Interviewer: How does a helical minibinder grip a surface where greasy strand residues lie among acidic side chains and polar loops? That is the problem posed by this site on a PRC-barrel domain-containing protein from Eubacteriales.

The target sequence is: MESIVCTDEKTTGQDSDTPMMREGETMLTSLQKMVGLPVIWQDRQMGYVERAVPNASAKRLGGVVVRRGLGAAKWLPPSTIAMVGEQCVLITQKPGHMPDGKECALSRAYLTTGECVGEVTDAVFDGATLKLVALEISGGPFYSLMGRKSYAADFRVCETEGRRGGVVIPKLVSWAELERTLGEEDEE

The starting binder is: QDDDDESDKRMIKLAEFLIKRFKKLNKDPKLAKLIFKDLIFFLKRLEKNADDKEDIIRIIEKLMKLMKQFFGDPDYKKLLKELQKEYERLKQ

Designer: It has to cover the nonpolar patches while giving polar groups suitable partners. All structures and outcomes here are computed, so the verdicts reflect predictions, not measured affinities. Each candidate is compared with the baseline, the best design so far.

Interviewer: Take F42H. On the binder's second helix, F42 rests against target M27, M83 and A128.

Designer: That substitution is predicted to be harmful. Histidine keeps the same neighbors, but its smaller, more polar ring probably suits this greasy patch less well.

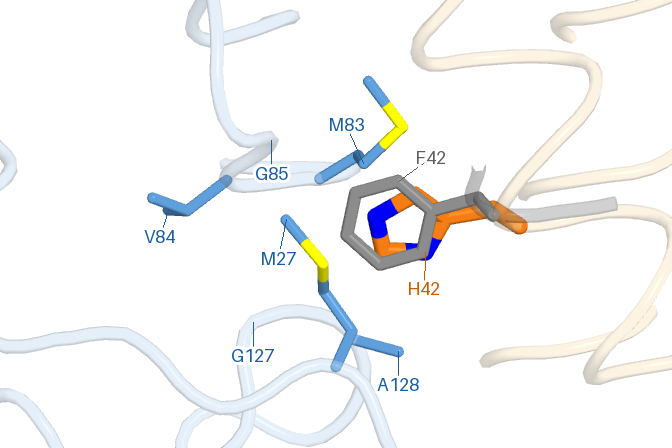
F42H beside target M27, M83 and A128, with the old side chain gray, the new one orange and target residues blue. Only one of the repeated predictions is pictured each time, with dashes for its possible hydrogen bonds; only those that persist from model to model count as bonds in the text.

Interviewer: What about R21T/K44R/K48R? Binder R21, on the first helix, forms a salt bridge with target D43. On the second, K44 pairs with target E23, and K48 hydrogen-bonds to the target's G24 backbone.

Designer: The combination is predicted to be harmful. T21 meets target L90, while the new arginines make little contact. Both salt bridges disappear, as does one from binder K24 to D43, which may explain the decline.

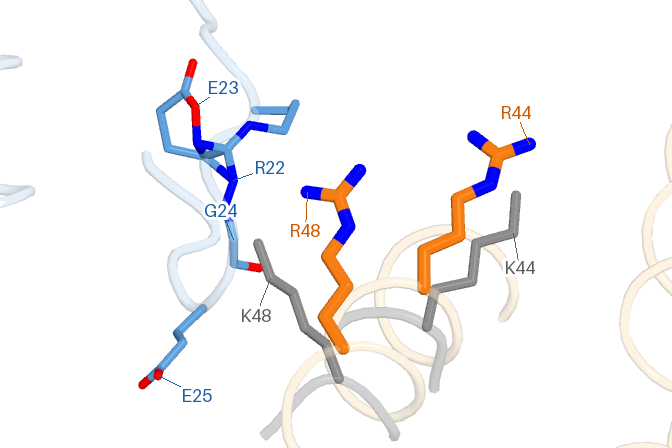
K44R and K48R near target R22, E23, G24 and E25.

Interviewer: And L31F? This second-helix leucine lies against target P38 and I40.

Designer: It is predicted to be very harmful. The ring keeps I40 but trades P38 for target Q45, suggesting a poor fit where leucine sat.

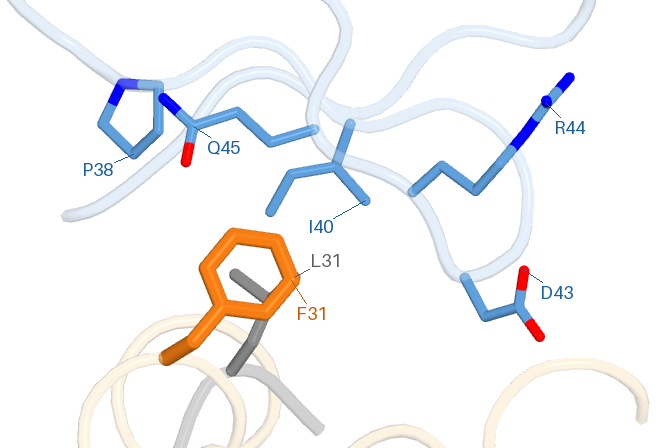
L31F near target P38, I40 and Q45.

Interviewer: Suppose R21T comes alone, replacing that partner of target D43.

Designer: Alone, it is predicted to be strongly harmful. Threonine only grazes target Q42, the binder shifts, and binder K24 also loses its bridge to D43. The long, positive arginine seems to help hold this end in place.

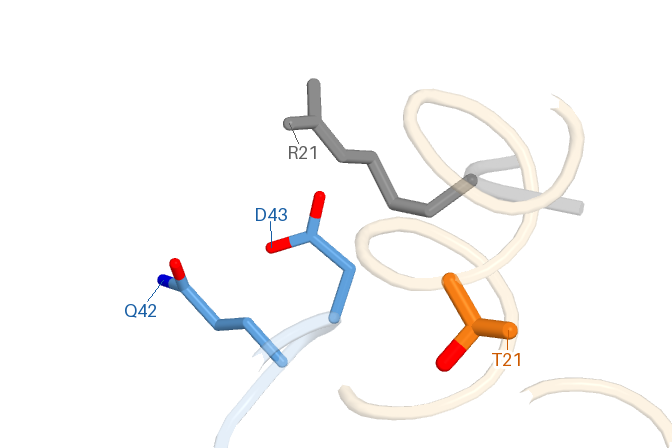
R21T beside target Q42 and D43.

Interviewer: How about R10L? On the first helix, R10 just brushes target I81, A82, T92 and A128.

Designer: That is predicted to be harmless, though no improvement, so the baseline stays. Leucine settles against T92. The arginine probably had little to lose.

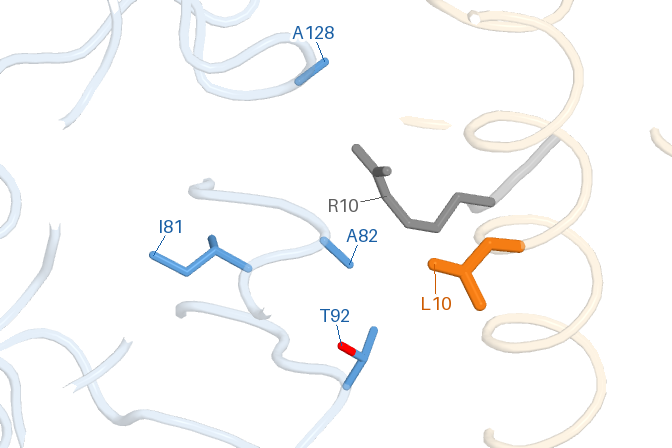
R10L near target I81, A82, T92 and A128.

Interviewer: Consider K24D/F42H/R45E. Binder K24 and R45 pair with target D43 and D126 respectively, and F42 covers the methionine patch.

Designer: Together they are predicted to be severely harmful. H42 adds a hydrogen bond to the target's V84 backbone, but D24 puts negative charge beside D43, and E45 abandons D126 for target T26. Reversing charges that face acids is a likely cause, though neither reversal is isolated.

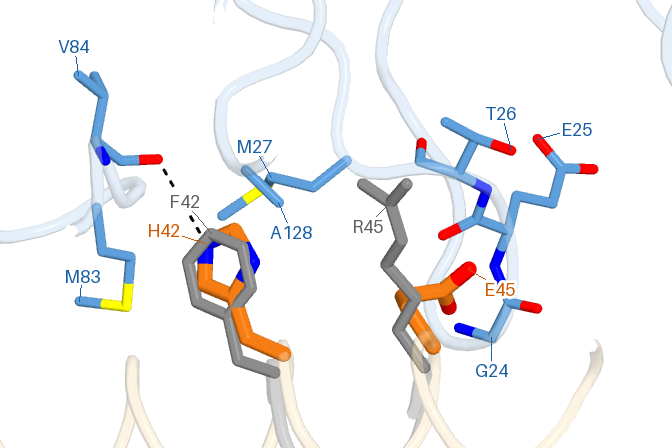
F42H and R45E near target T26, M27, M83 and V84.

Interviewer: Then L31F/D38Q/F41Y? Binder L31 touches target P38 and I40, and F41 touches target M21 and M27. Between them, D38 hydrogen-bonds to the backbone of target E86, Q87 and C88.

Designer: This candidate is predicted to be very harmful, and the model cannot place it reliably. Glutamine may disturb those backbone bonds, but L31F is already costly by itself.

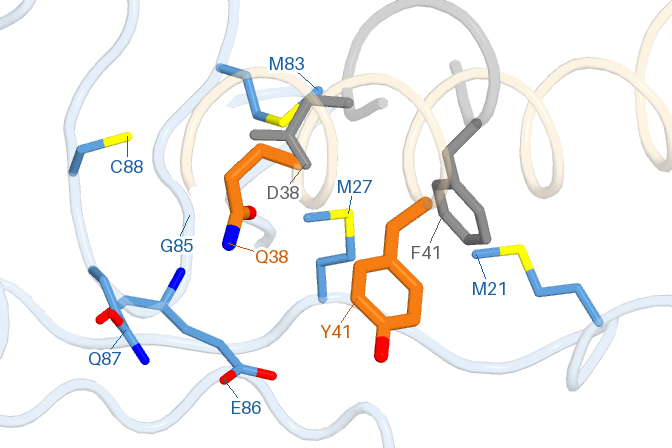
D38Q and F41Y near target M21, M27 and E86 to C88.

Interviewer: What of F41V/K44R/K48R? The old residues contact the target's M21 and M27, its E23, and its G24 backbone, respectively.

Designer: The set is predicted to be helpful and becomes the baseline. V41 lightly touches target T26 and M27, R44 skims G24, and R48 lies near the like-charged target R22. These contacts don't explain the gain, and no single substitution can take the credit.

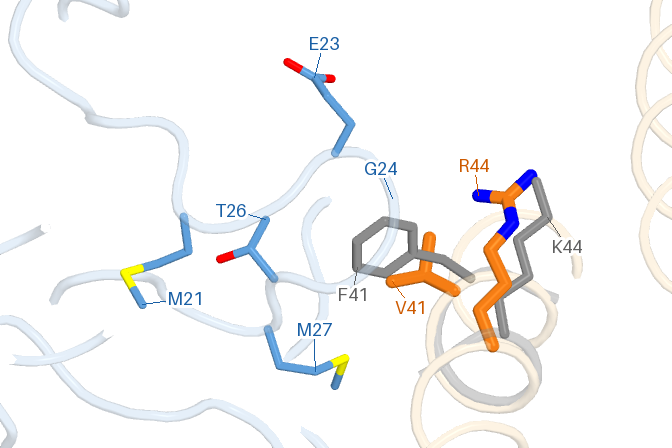
F41V and K44R near target M21, E23, G24, T26 and M27.

Interviewer: Next is L14I, at a first-helix leucine that starts out against target L90.

Designer: Predicted to be helpful, it joins the baseline. Isoleucine makes only glancing contact with target A82, L90 and T92, but binder R10 now rests on T92 and F17 reaches target D43. Its different branching may let the helix seat better.

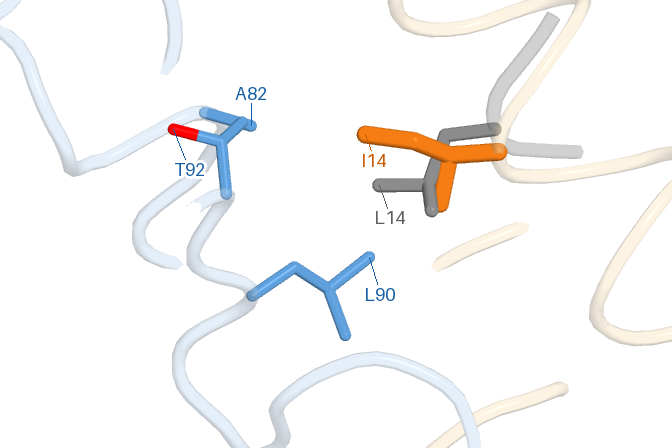
L14I beside target A82, L90 and T92.

Interviewer: And R10I/I35M/F42M? Binder R10 touches target T92, I35 touches target I40, and F42 covers target M27, M83 and A128.

Designer: These are predicted to be harmful as a group. I10 moves to target A82, M35 adds target C88, and M42 loses A128. Flexible methionine may cover the patch less well than a ring, although the other changes could contribute.

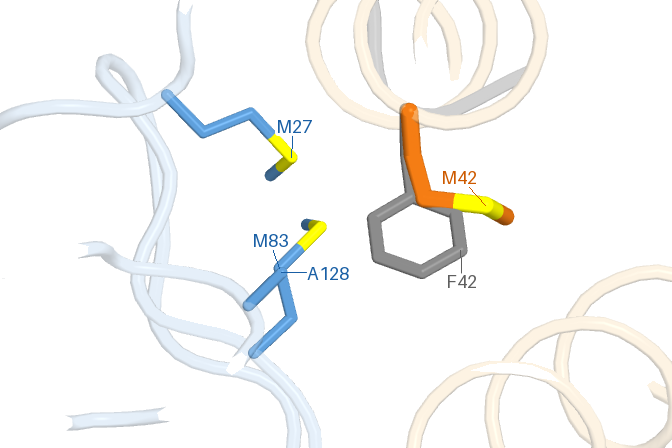
F42M beside target M27, M83 and A128.

Interviewer: How does M11F/R21V/F42Q fare? First-helix M11 lies on target A82 and M83, R21 pairs with target D43, and F42 sits on its patch.

Designer: It is predicted to be harmful. F11 hardly reaches M83, V21 touches D43 without a charge to offer, and Q42 of the binder retains only M83. Both thinner packing and the lost salt bridge plausibly count.

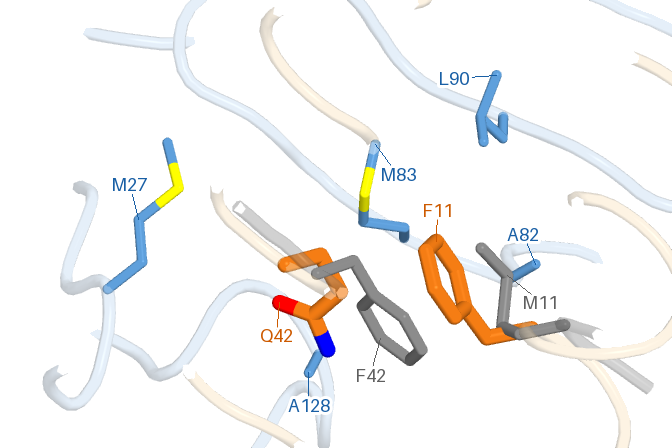
M11F and F42Q near target M27, A82, M83 and A128.

Interviewer: Take F17M/L31T/I35V. Binder F17 meets target Q42 and D43, L31 meets target P38 and I40, and I35 shares I40.

Designer: This trio is also predicted to be harmful. M17 loses D43, T31 loses P38, and binder K24 loses its salt bridge. V35 adds target L90, and a few contacts appear elsewhere, but they apparently don't compensate.

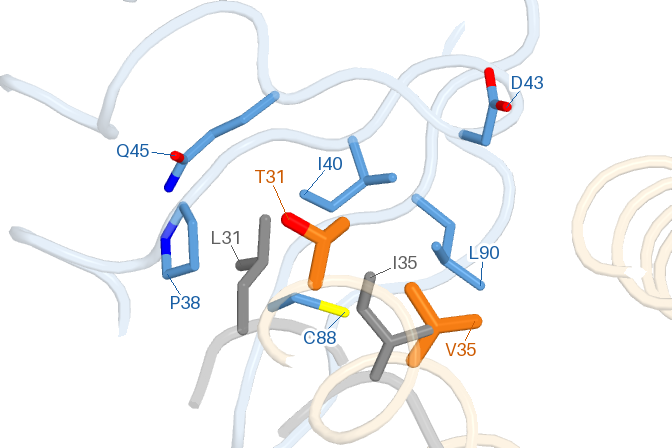
L31T and I35V near target P38, I40 and L90.

Interviewer: What about R21T/K24H/D38H? Binder R21 and K24 both pair with target D43, while D38 bonds to the target backbone from E86 to C88.

Designer: The candidate is predicted to be extremely harmful, with no dependable binding geometry. It alters two polar attachment points at once, but R21T was costly alone, so the histidines' share is unclear.

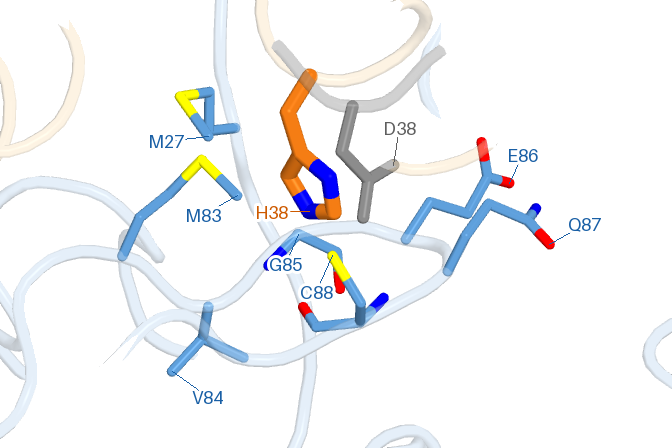
D38H, laid onto the earlier design's pose, near target E86, Q87 and C88.

Interviewer: And L18E/K24H/L31E? First-helix L18 brushes target Q42 and L90, K24 pairs with target D43, and L31 lies on target P38 and I40.

Designer: That is predicted to be very harmful, and the binder's placement becomes uncertain. Putting two acids against largely nonpolar surface is probably expensive, and histidine, mostly neutral, replaces lysine's charge poorly.

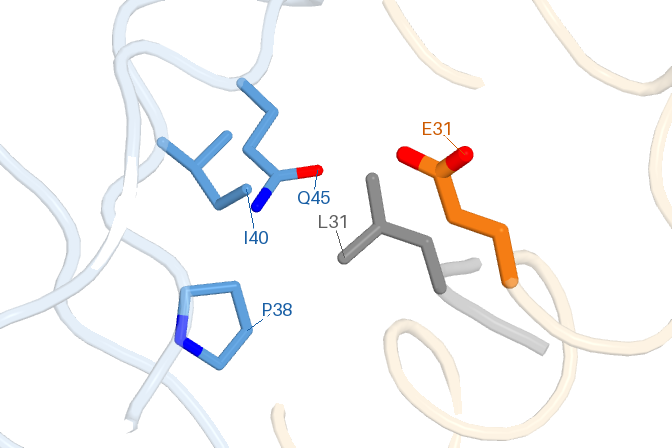
L31E, laid onto the earlier design's pose, near target P38, I40 and Q45.

Interviewer: Consider R21N/L31V/D38I, at the binder residues facing target D43, the P38 and I40 patch, and the E86 to C88 backbone.

Designer: The substitutions are predicted to be strongly harmful, leaving no trustworthy complex to inspect. Asparagine lacks the charge, valine is shorter, and isoleucine's side chain cannot hydrogen-bond. Any of these could matter.

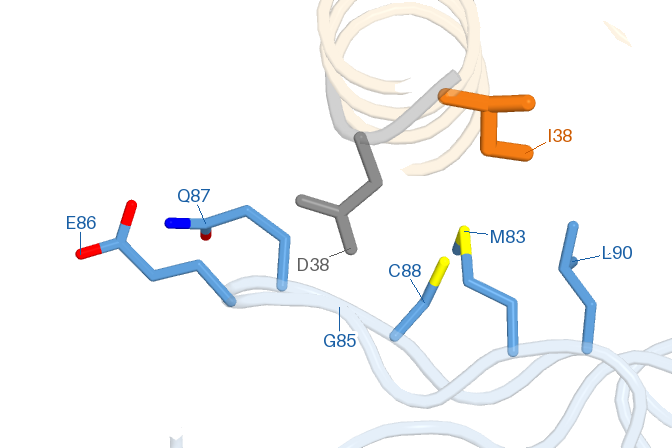
D38I, laid onto the earlier design's pose, near target M83 and G85 to C88.

Interviewer: What happens with F17H, where the first helix meets target Q42 and D43?

Designer: It is predicted to be harmful. Histidine keeps Q42 but loses D43, while binder R48 picks up contact with target G24. Phenylalanine's larger ring seems to span this spot better, even though its neighbors are polar.

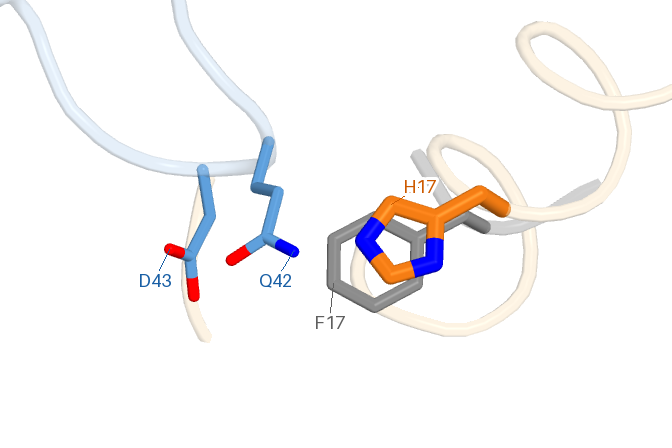
F17H beside target Q42 and D43.

Interviewer: And R10L/F17L/D38Y? Binder R10 touches target T92, F17 touches target Q42 and D43, and D38 holds the target's E86 to C88 backbone.

Designer: The combination is predicted to be severely harmful, and the model finds no convincing placement. R10L was tolerated on an earlier baseline, so suspicion falls on the other two. Bulky tyrosine is unlikely to reproduce aspartate's compact hydrogen bonding.

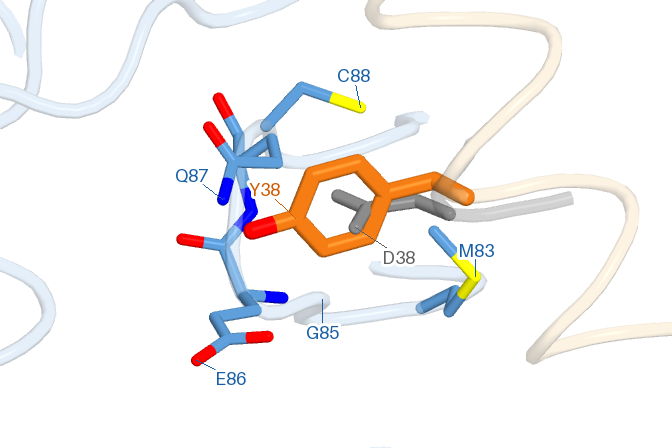
D38Y, laid onto the earlier design's pose, near target M83 and G85 to C88.

Interviewer: Which design comes out best overall?

Designer: The one carrying L14I/F41V/K44R/K48R. It is predicted to be far better than the start, with a confidently modelled interface in which R48 hydrogen-bonds to the target's G24 backbone and rests against its E25.

Its sequence is: QDDDDESDKRMIKIAEFLIKRFKKLNKDPKLAKLIFKDLIVFLRRLERNADDKEDIIRIIEKLMKLMKQFFGDPDYKKLLKELQKEYERLKQ

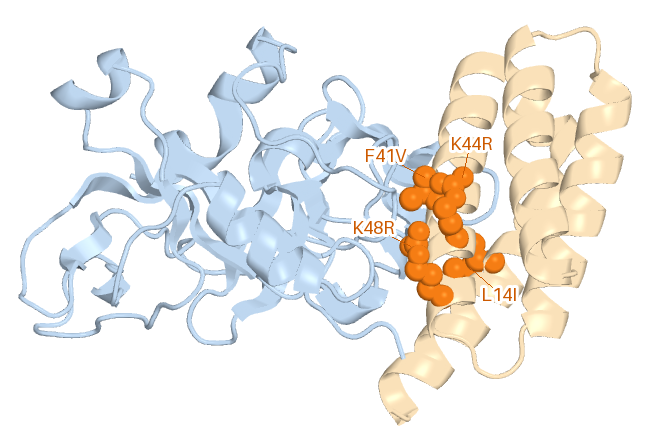
The final complex, with the target pale blue, the binder pale orange and side chains that differ from the start as orange spheres.

Interviewer: So what does this target want from a binder?

Designer: The predictions favor positive side chains facing its acids: binder R21 and K24 at target D43, and binder R45 at target D126. The evidence is most direct for R21. They favor phenylalanine at binder 42 over target M27, M83 and A128, phenylalanine at 17 against target Q42 and D43, and leucine at 31 on target P38 and I40. Aspartate at binder 38 appears to anchor the target's E86 to C88 backbone, since every candidate replacing it fares much worse, though always with other changes.

Isoleucine is favored over leucine at binder 14, while V41, R44 and R48 are supported only as a set. The predictions argue against acids facing the target's acids or greasy patches, histidine in place of F17 or F42, a ring at 31, and short, uncharged residues at 21.